Nanobody substitutions against an Oxalobacteraceae HPt domain-containing protein

Target, an HPt domain-containing protein from Oxalobacteraceae: MATVQPADQQFFARLAELNEKFAARLPSTMERLAALSQQLERAGEPGFDVAPAAGEVQAMLHTLAGSAATFGFRGLGHHARLLEQRLRVLRAFDVVAATEWQAWRAELDEYVRVAHRDPKSLG

Starting nanobody, numbered sequentially along the chain: QVQLVESGGGLVQPGGSLRLSCAASRSISSFIYVGWYRQAPGKERESVASHYSGGSTVYADSVKGRFTISRDNAKNTVYLQMNSLKPEDTAVYYCTTLGPGSRPLSWGQGTQVTVSS

Folding the sequences together gives this model.
């Protein structure tokens, strides 16, 4: 018989609560990512400053990459990490063509669409 | 800063193949990104192939299925295998890397690829 100690029961209840809070925030997180992606529609055009929106997207992807697997969303976190890494590369260049920005945005938008519909379906 | 030296460029006929190499001055095993860019005369520099930590790769649509990026951490070298070359692939090809911090990208000096009859 596997006897669950009282401290273990409290730990699993706390973890379940945190998991529920994480899952409950995902729709608003994805809505914010979508809005930030829209703010980057002109990324790569001369004179367009990507830093405000790109900085927030990077921070949000970093947080997703660091926490989602812990709460049972391993694919969500994995893809967030890949998107964050690609964004860091784009931000490291002095000049990035609009086509490169839009290719990354397309991947971000697909991530948001899938995560909004079924966040555990990300593989 | 890491130093990068590209090699393997040259003149090749359409339909031919080349393998570009990029030797790094230090271990590349910790890099989050290694990649190849190219710049043709009068054009902006464009991404060709990217290899991220964890093994994910991204290719420009114009080279997908023809070019393959790889890395050999033991040799501190990044490769670009270019097959079915076309005249529009003519460019200077640059290797670039991004380490684990927020440091600027490192760039090589480039190697010329010319695809012509």

All structures and binding effects described here were computed by a model, and none was measured in an experiment.

1. Changing threonine 96 to phenylalanine in the nanobody's CDR3 made predicted affinity fall sharply. Thr96 had made no steady contact with the target, and the mutant had no reliable pose. Lost contacts could not explain this, though the ring may have been too bulky for the site. The starting design remained the baseline.

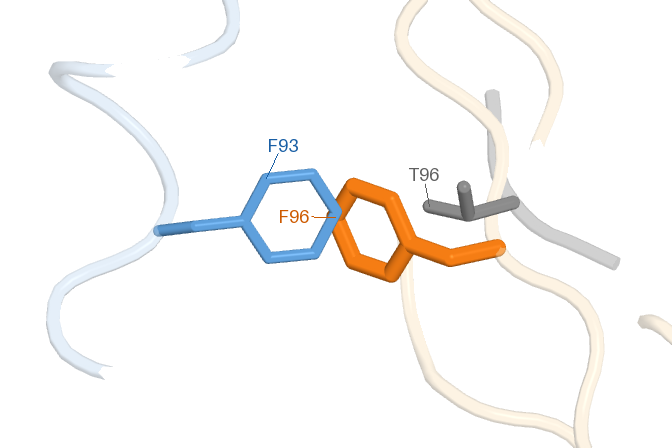
Threonine 96 to phenylalanine near target Phe93, with the old side chain in gray, the new one in orange and target residues in blue. These views use one predicted model apiece and draw its polar contacts as dashes; some don't hold up in repeat predictions, and the text doesn't count them.

2. Leucine 105 to arginine, also in CDR3, was predicted to impair binding. Leu105 had rested against target Ala92 and Phe93, whereas the mutant could not be placed with confidence. A charged group probably suited this nonpolar patch poorly.

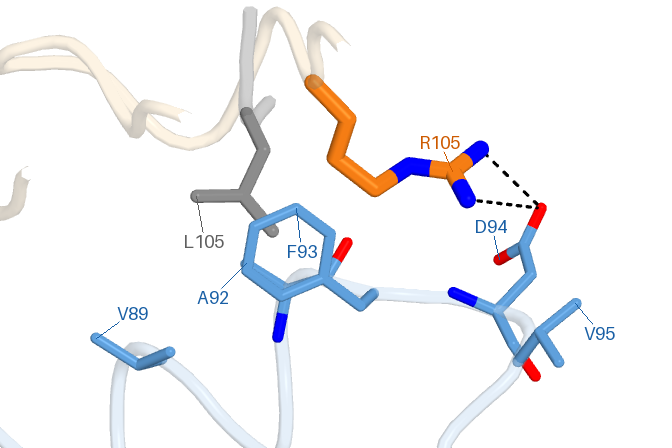
Leucine 105 to arginine, with target Val89, Ala92, Phe93, Asp94 and Val95.

3. With glycine 99 to arginine in CDR3, predicted affinity fell. Gly99 had only grazed target Arg88, and the mutant's pose was uncertain. The longer side chain may have restricted the loop or brought positive charge too near Arg88.

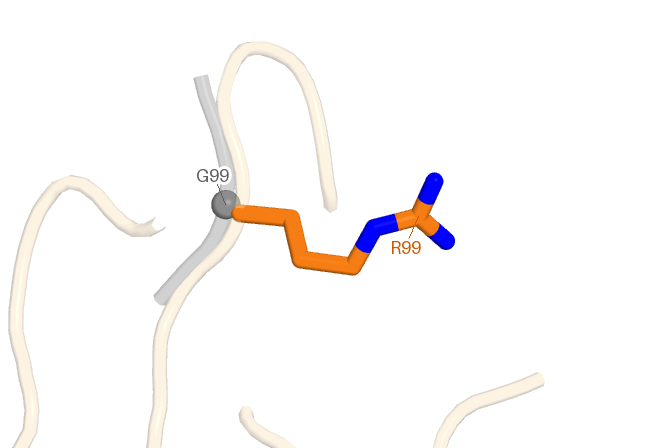
Glycine 99 to arginine, with no target residue close enough to be drawn.

4. Tyrosine 33 to glutamate in CDR1, together with glycine 99 to serine, was predicted to impair binding severely. Tyr33 had lain against target Val89 and Gly99 had brushed Arg88, but no dependable pose emerged for the pair. Placing a charge beside valine was a plausible cost, although the two effects could not be separated.

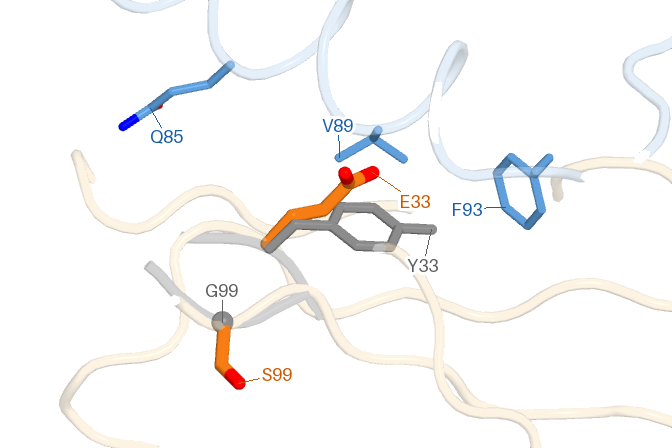
Tyrosine 33 to glutamate and glycine 99 to serine, laid onto the baseline pose with target Gln85, Val89 and Phe93.

5. Predicted affinity fell steeply on changing tyrosine 52 to aspartate in CDR2. The tyrosine had packed against target Gln85 and Arg86, and without it the pose was unresolved. A short acidic side chain apparently could not replace the ring's broad surface, even with an arginine nearby.

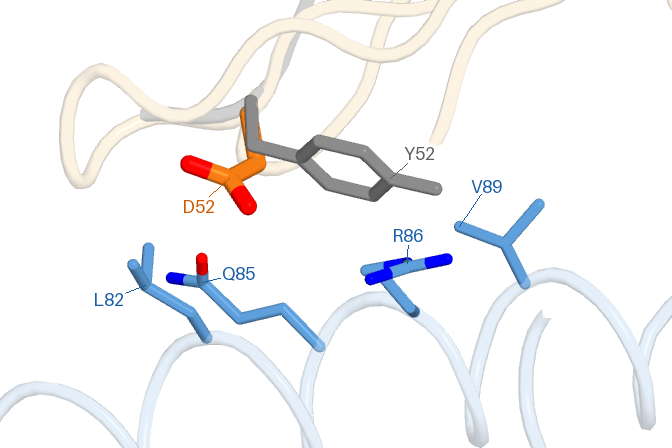
Tyrosine 52 to aspartate, laid onto the baseline pose with target Leu82, Gln85, Arg86 and Val89.

6. Tyrosine 33 to threonine was predicted to impair binding. The model no longer settled on a pose, and the small threonine probably could not cover target Val89 as the ring had.

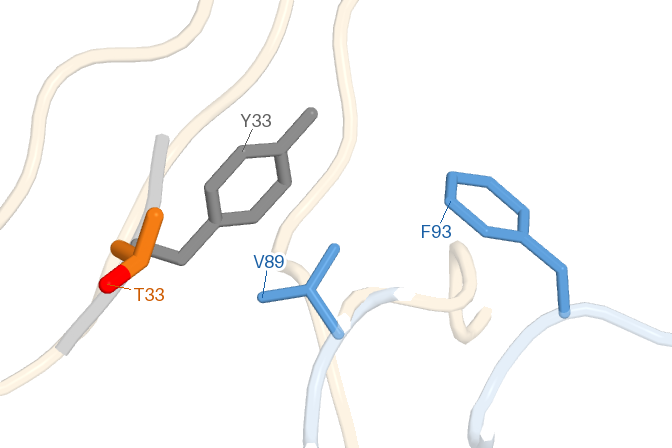
Tyrosine 33 to threonine, laid onto the baseline pose with target Val89 and Phe93.

7. For tyrosine 33 to arginine, the fall in predicted affinity was large. Packing against target Val89 again gave way to an uncertain pose. Acidic, small polar and basic replacements had all fared worse, suggesting that this position needed the ring's hydrophobic face. The baseline was still the starting design.

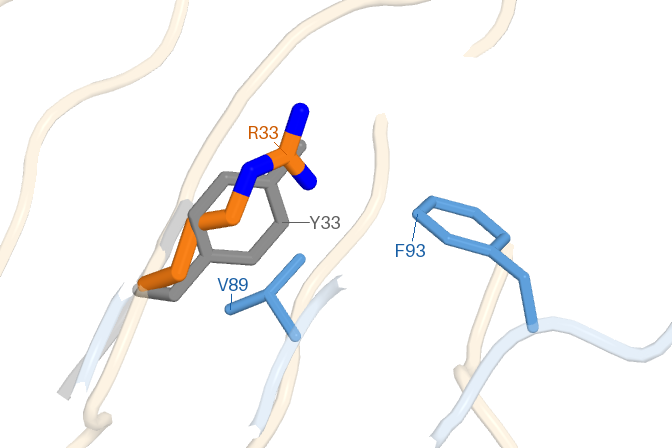
Tyrosine 33 to arginine, laid onto the baseline pose with target Val89 and Phe93.

8. Leucine 98 to tyrosine in CDR3 made predicted affinity rise sharply. Leu98 had contacted target Arg88 and Val89, while Tyr98 lay against Val89 and Ala92 in a shifted pose. Nanobody Ile32 gained packing on target Gln85 and Val89, nanobody Tyr33 reached target Phe93, and nanobody Tyr52 left Gln85. The larger ring seemed to seat the binder more fully on the nonpolar patch. This mutant became the baseline.

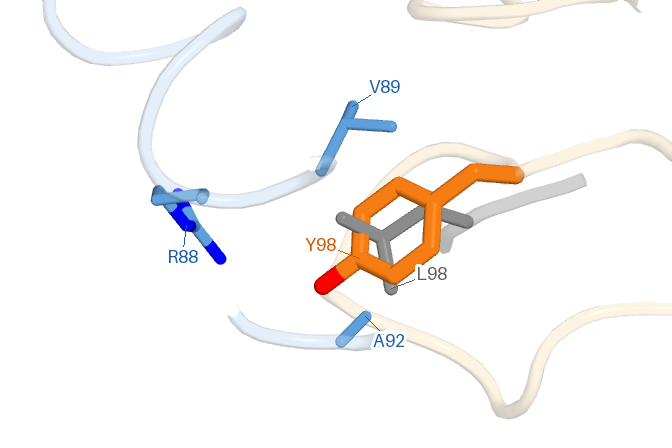
Leucine 98 to tyrosine, with target Arg88, Val89 and Ala92.

9. Combining tyrosine 52 to glutamate with leucine 105 to tyrosine was predicted to impair binding greatly. In the baseline, Tyr52 packed against target Arg86 and Val89 and hydrogen-bonded to target Glu100, while Leu105 covered target Ala92 and Phe93. The mutant had no trustworthy pose. Glu52 may have lost the ring's packing and repelled target Glu100, but neither substitution was isolated.

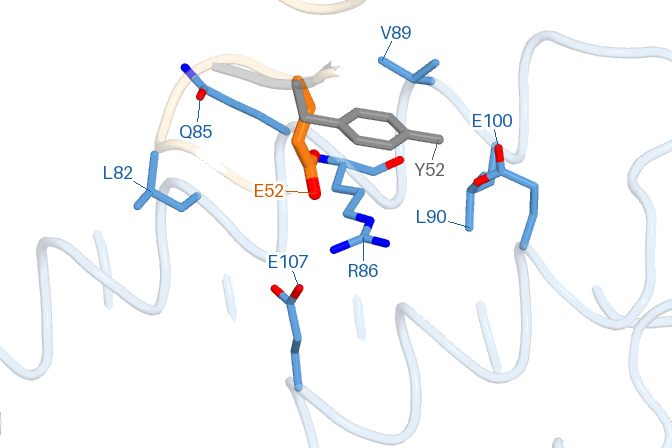
Tyrosine 52 to glutamate, laid onto the baseline pose with target residues including Arg86, Val89 and Glu100.

10. Proline 100 to glutamate in CDR3 left predicted affinity about the same. Neither residue made steady contact with the target, which fitted the neutral result. A hydrogen bond appeared between nanobody Ser56 and target Arg86 without evident benefit, and the baseline was kept.

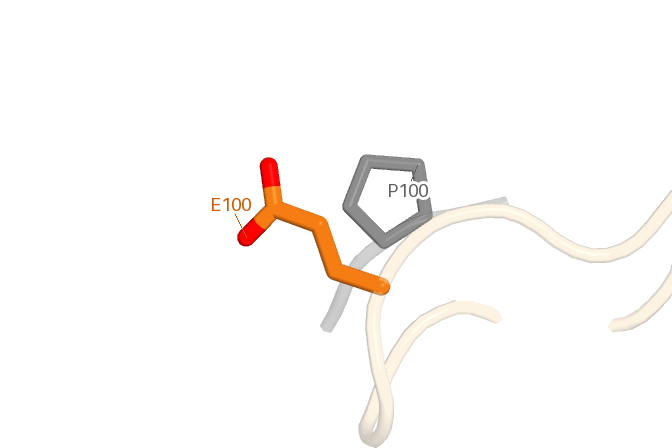
Proline 100 to glutamate, with no target residue close enough to be drawn.

11. Serine 53 to alanine in CDR2 was predicted to improve binding. Ser53 had hydrogen-bonded to target Gln85, whereas Ala53 only brushed Leu82 and Gln85. The contacts did not explain the gain, though the bond may not have repaid the cost of stripping water from the hydroxyl. Ala53 joined Tyr98 in the baseline.

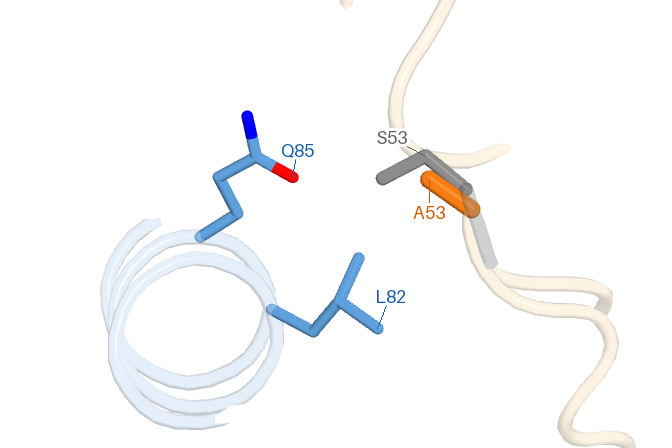
Serine 53 to alanine, with target Leu82 and Gln85.

12. Proline 100 to glutamate, now on the Ala53 baseline, left predicted affinity essentially unchanged. Where the proline had no steady contact, the glutamate hydrogen-bonded to target Gln85. That bond appeared to add little, and the substitution was not retained.

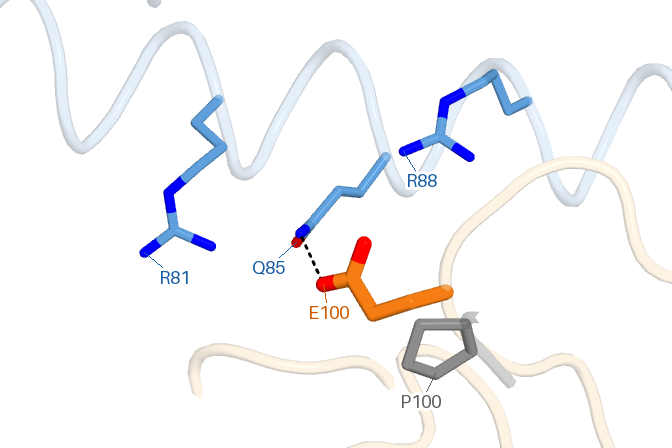
Proline 100 to glutamate, with target Arg81, Gln85 and Arg88.

13. When proline 100 to glutamate was paired with proline 104 to serine in CDR3, predicted affinity rose. Neither proline had steadily touched the target, nor did Ser104, but nanobody Glu100 formed a salt bridge with target Arg88. Nanobody Arg103 also came close to Arg88, despite their like charges. Since the glutamate alone had been neutral, Ser104 may have freed the loop to make the bridge, although it was never tested by itself. Both substitutions entered the baseline.

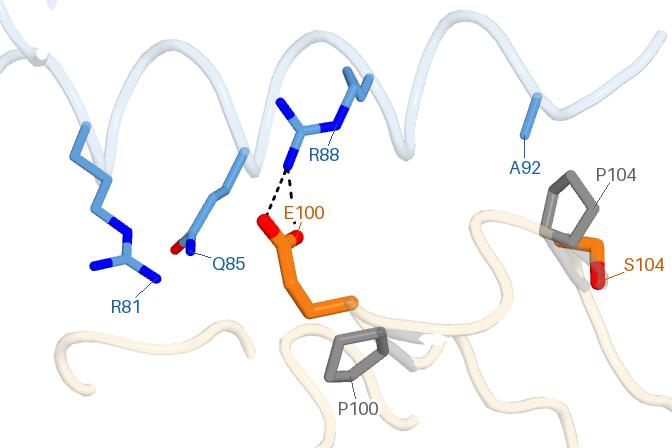
Proline 100 to glutamate and proline 104 to serine, with target Arg81, Gln85, Arg88 and Ala92.

14. Serine 50 to lysine in CDR2 brought a large fall in predicted affinity. Ser50 had hydrogen-bonded to target Glu100, and the mutant could not be docked reliably. Lysine offered a complementary charge but was probably too long for the space.

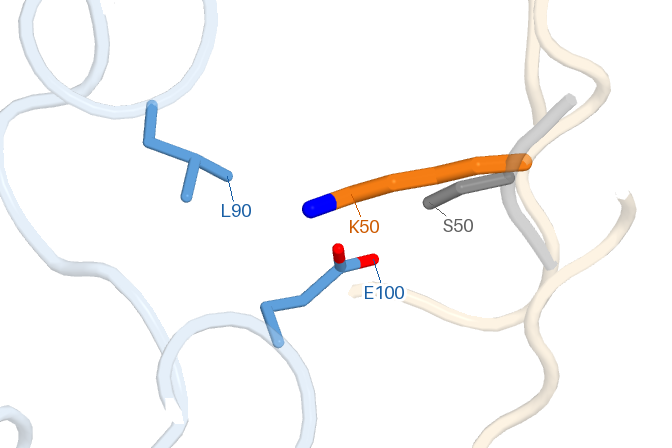
Serine 50 to lysine, laid onto the baseline pose with target Leu90 and Glu100.

15. Alanine 53 to leucine plus threonine 96 to phenylalanine was predicted to impair binding badly. Leu53 lost the alanine's light contact with target Leu82 and Gln85. Phe96 packed against target Phe93, which Thr96 had only grazed, but the pose shifted and nanobody Trp107 lost its own contact with Phe93. Nanobody Ser47 gained a hydrogen bond to target Glu100. Crowding by Phe96 would fit its poor showing in mutant 1, though Leu53 may have contributed.

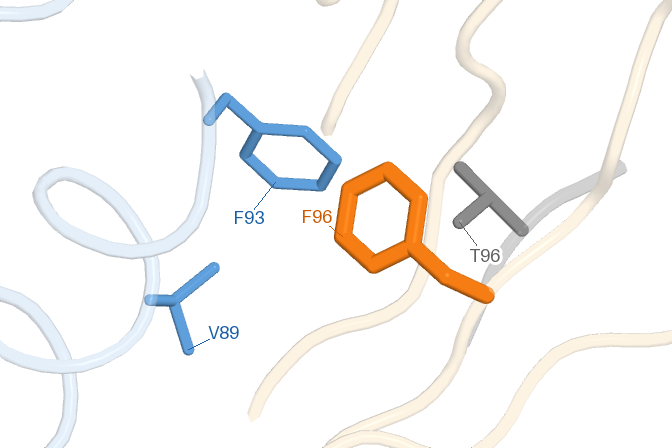
Threonine 96 to phenylalanine, with target Val89 and Phe93.

16. Predicted affinity fell heavily with serine 50 to arginine and tyrosine 98 to asparagine. Ser50 had bonded to target Glu100 and Tyr98 had covered target Val89 and Ala92, while the mutant lacked a credible pose. Arginine may have been too large, as lysine seemed to be, and asparagine offered little nonpolar surface. Either could have caused the loss.

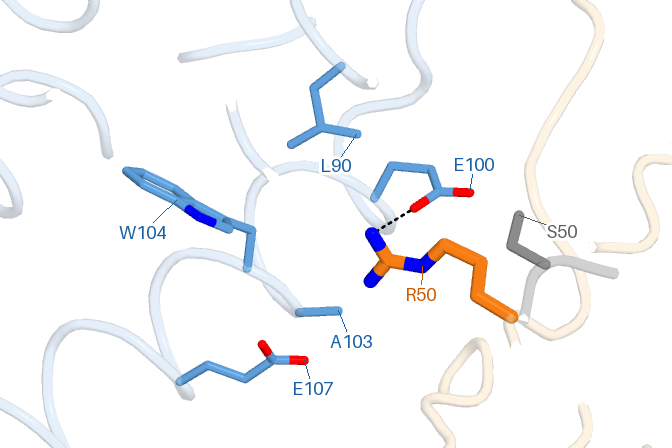
Serine 50 to arginine, with target Leu90, Glu100, Ala103, Trp104 and Glu107.

17. Arginine 103 to lysine in CDR3 made no appreciable difference to predicted affinity. Arg103 had packed against the like-charged target Arg88, whereas Lys103 made no steady contact. Lost packing and relieved repulsion may have offset each other, and the baseline kept Arg103.

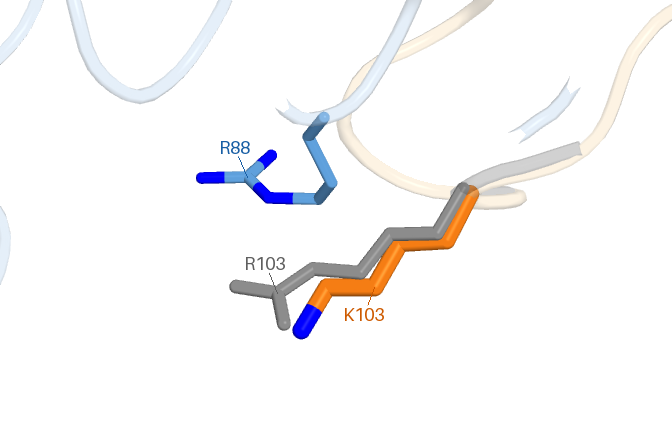
Arginine 103 to lysine, with target Arg88.

The best design was mutant 13, which carried serine 53 to alanine, leucine 98 to tyrosine, proline 100 to glutamate and proline 104 to serine. It had a confidently modelled interface and far higher predicted affinity than the starting design.

Final nanobody: QVQLVESGGGLVQPGGSLRLSCAASRSISSFIYVGWYRQAPGKERESVASHYAGGSTVYADSVKGRFTISRDNAKNTVYLQMNSLKPEDTAVYYCTTYGEGSRSLSWGQGTQVTVSS

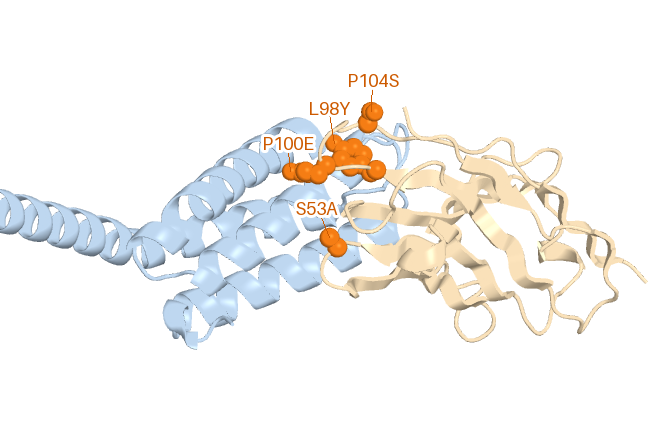
The whole final complex, with the target in pale blue, the nanobody in pale orange and side chains that differ from the start as orange spheres.

The predictions favored, above all, aromatic and aliphatic cover for target Val89, Ala92 and Phe93. Nanobody Ile32, Tyr33, Tyr98 and Leu105 supplied it, joined at Phe93 by framework Tyr37 and Trp107. Tyrosine at position 98 gave the largest predicted gain.

Around that patch, the favored design had nanobody Tyr52 packing against target Arg86 and Val89, Tyr52 and the small Ser50 hydrogen-bonding to target Glu100, and nanobody Ser56 bonding to target Glu107. Alanine was preferred to serine at nanobody position 53. Glutamate at nanobody position 100, opposite target Arg88, helped only in company with Ser104, while position 103 accepted arginine or lysine.

The predictions argued against charged or small polar replacements for nanobody Tyr33, acids at position 52, arginine at 99 or 105, long basic side chains at 50 and phenylalanine at 96. They favored polar contacts only where these left the packing on the target's nonpolar patch intact.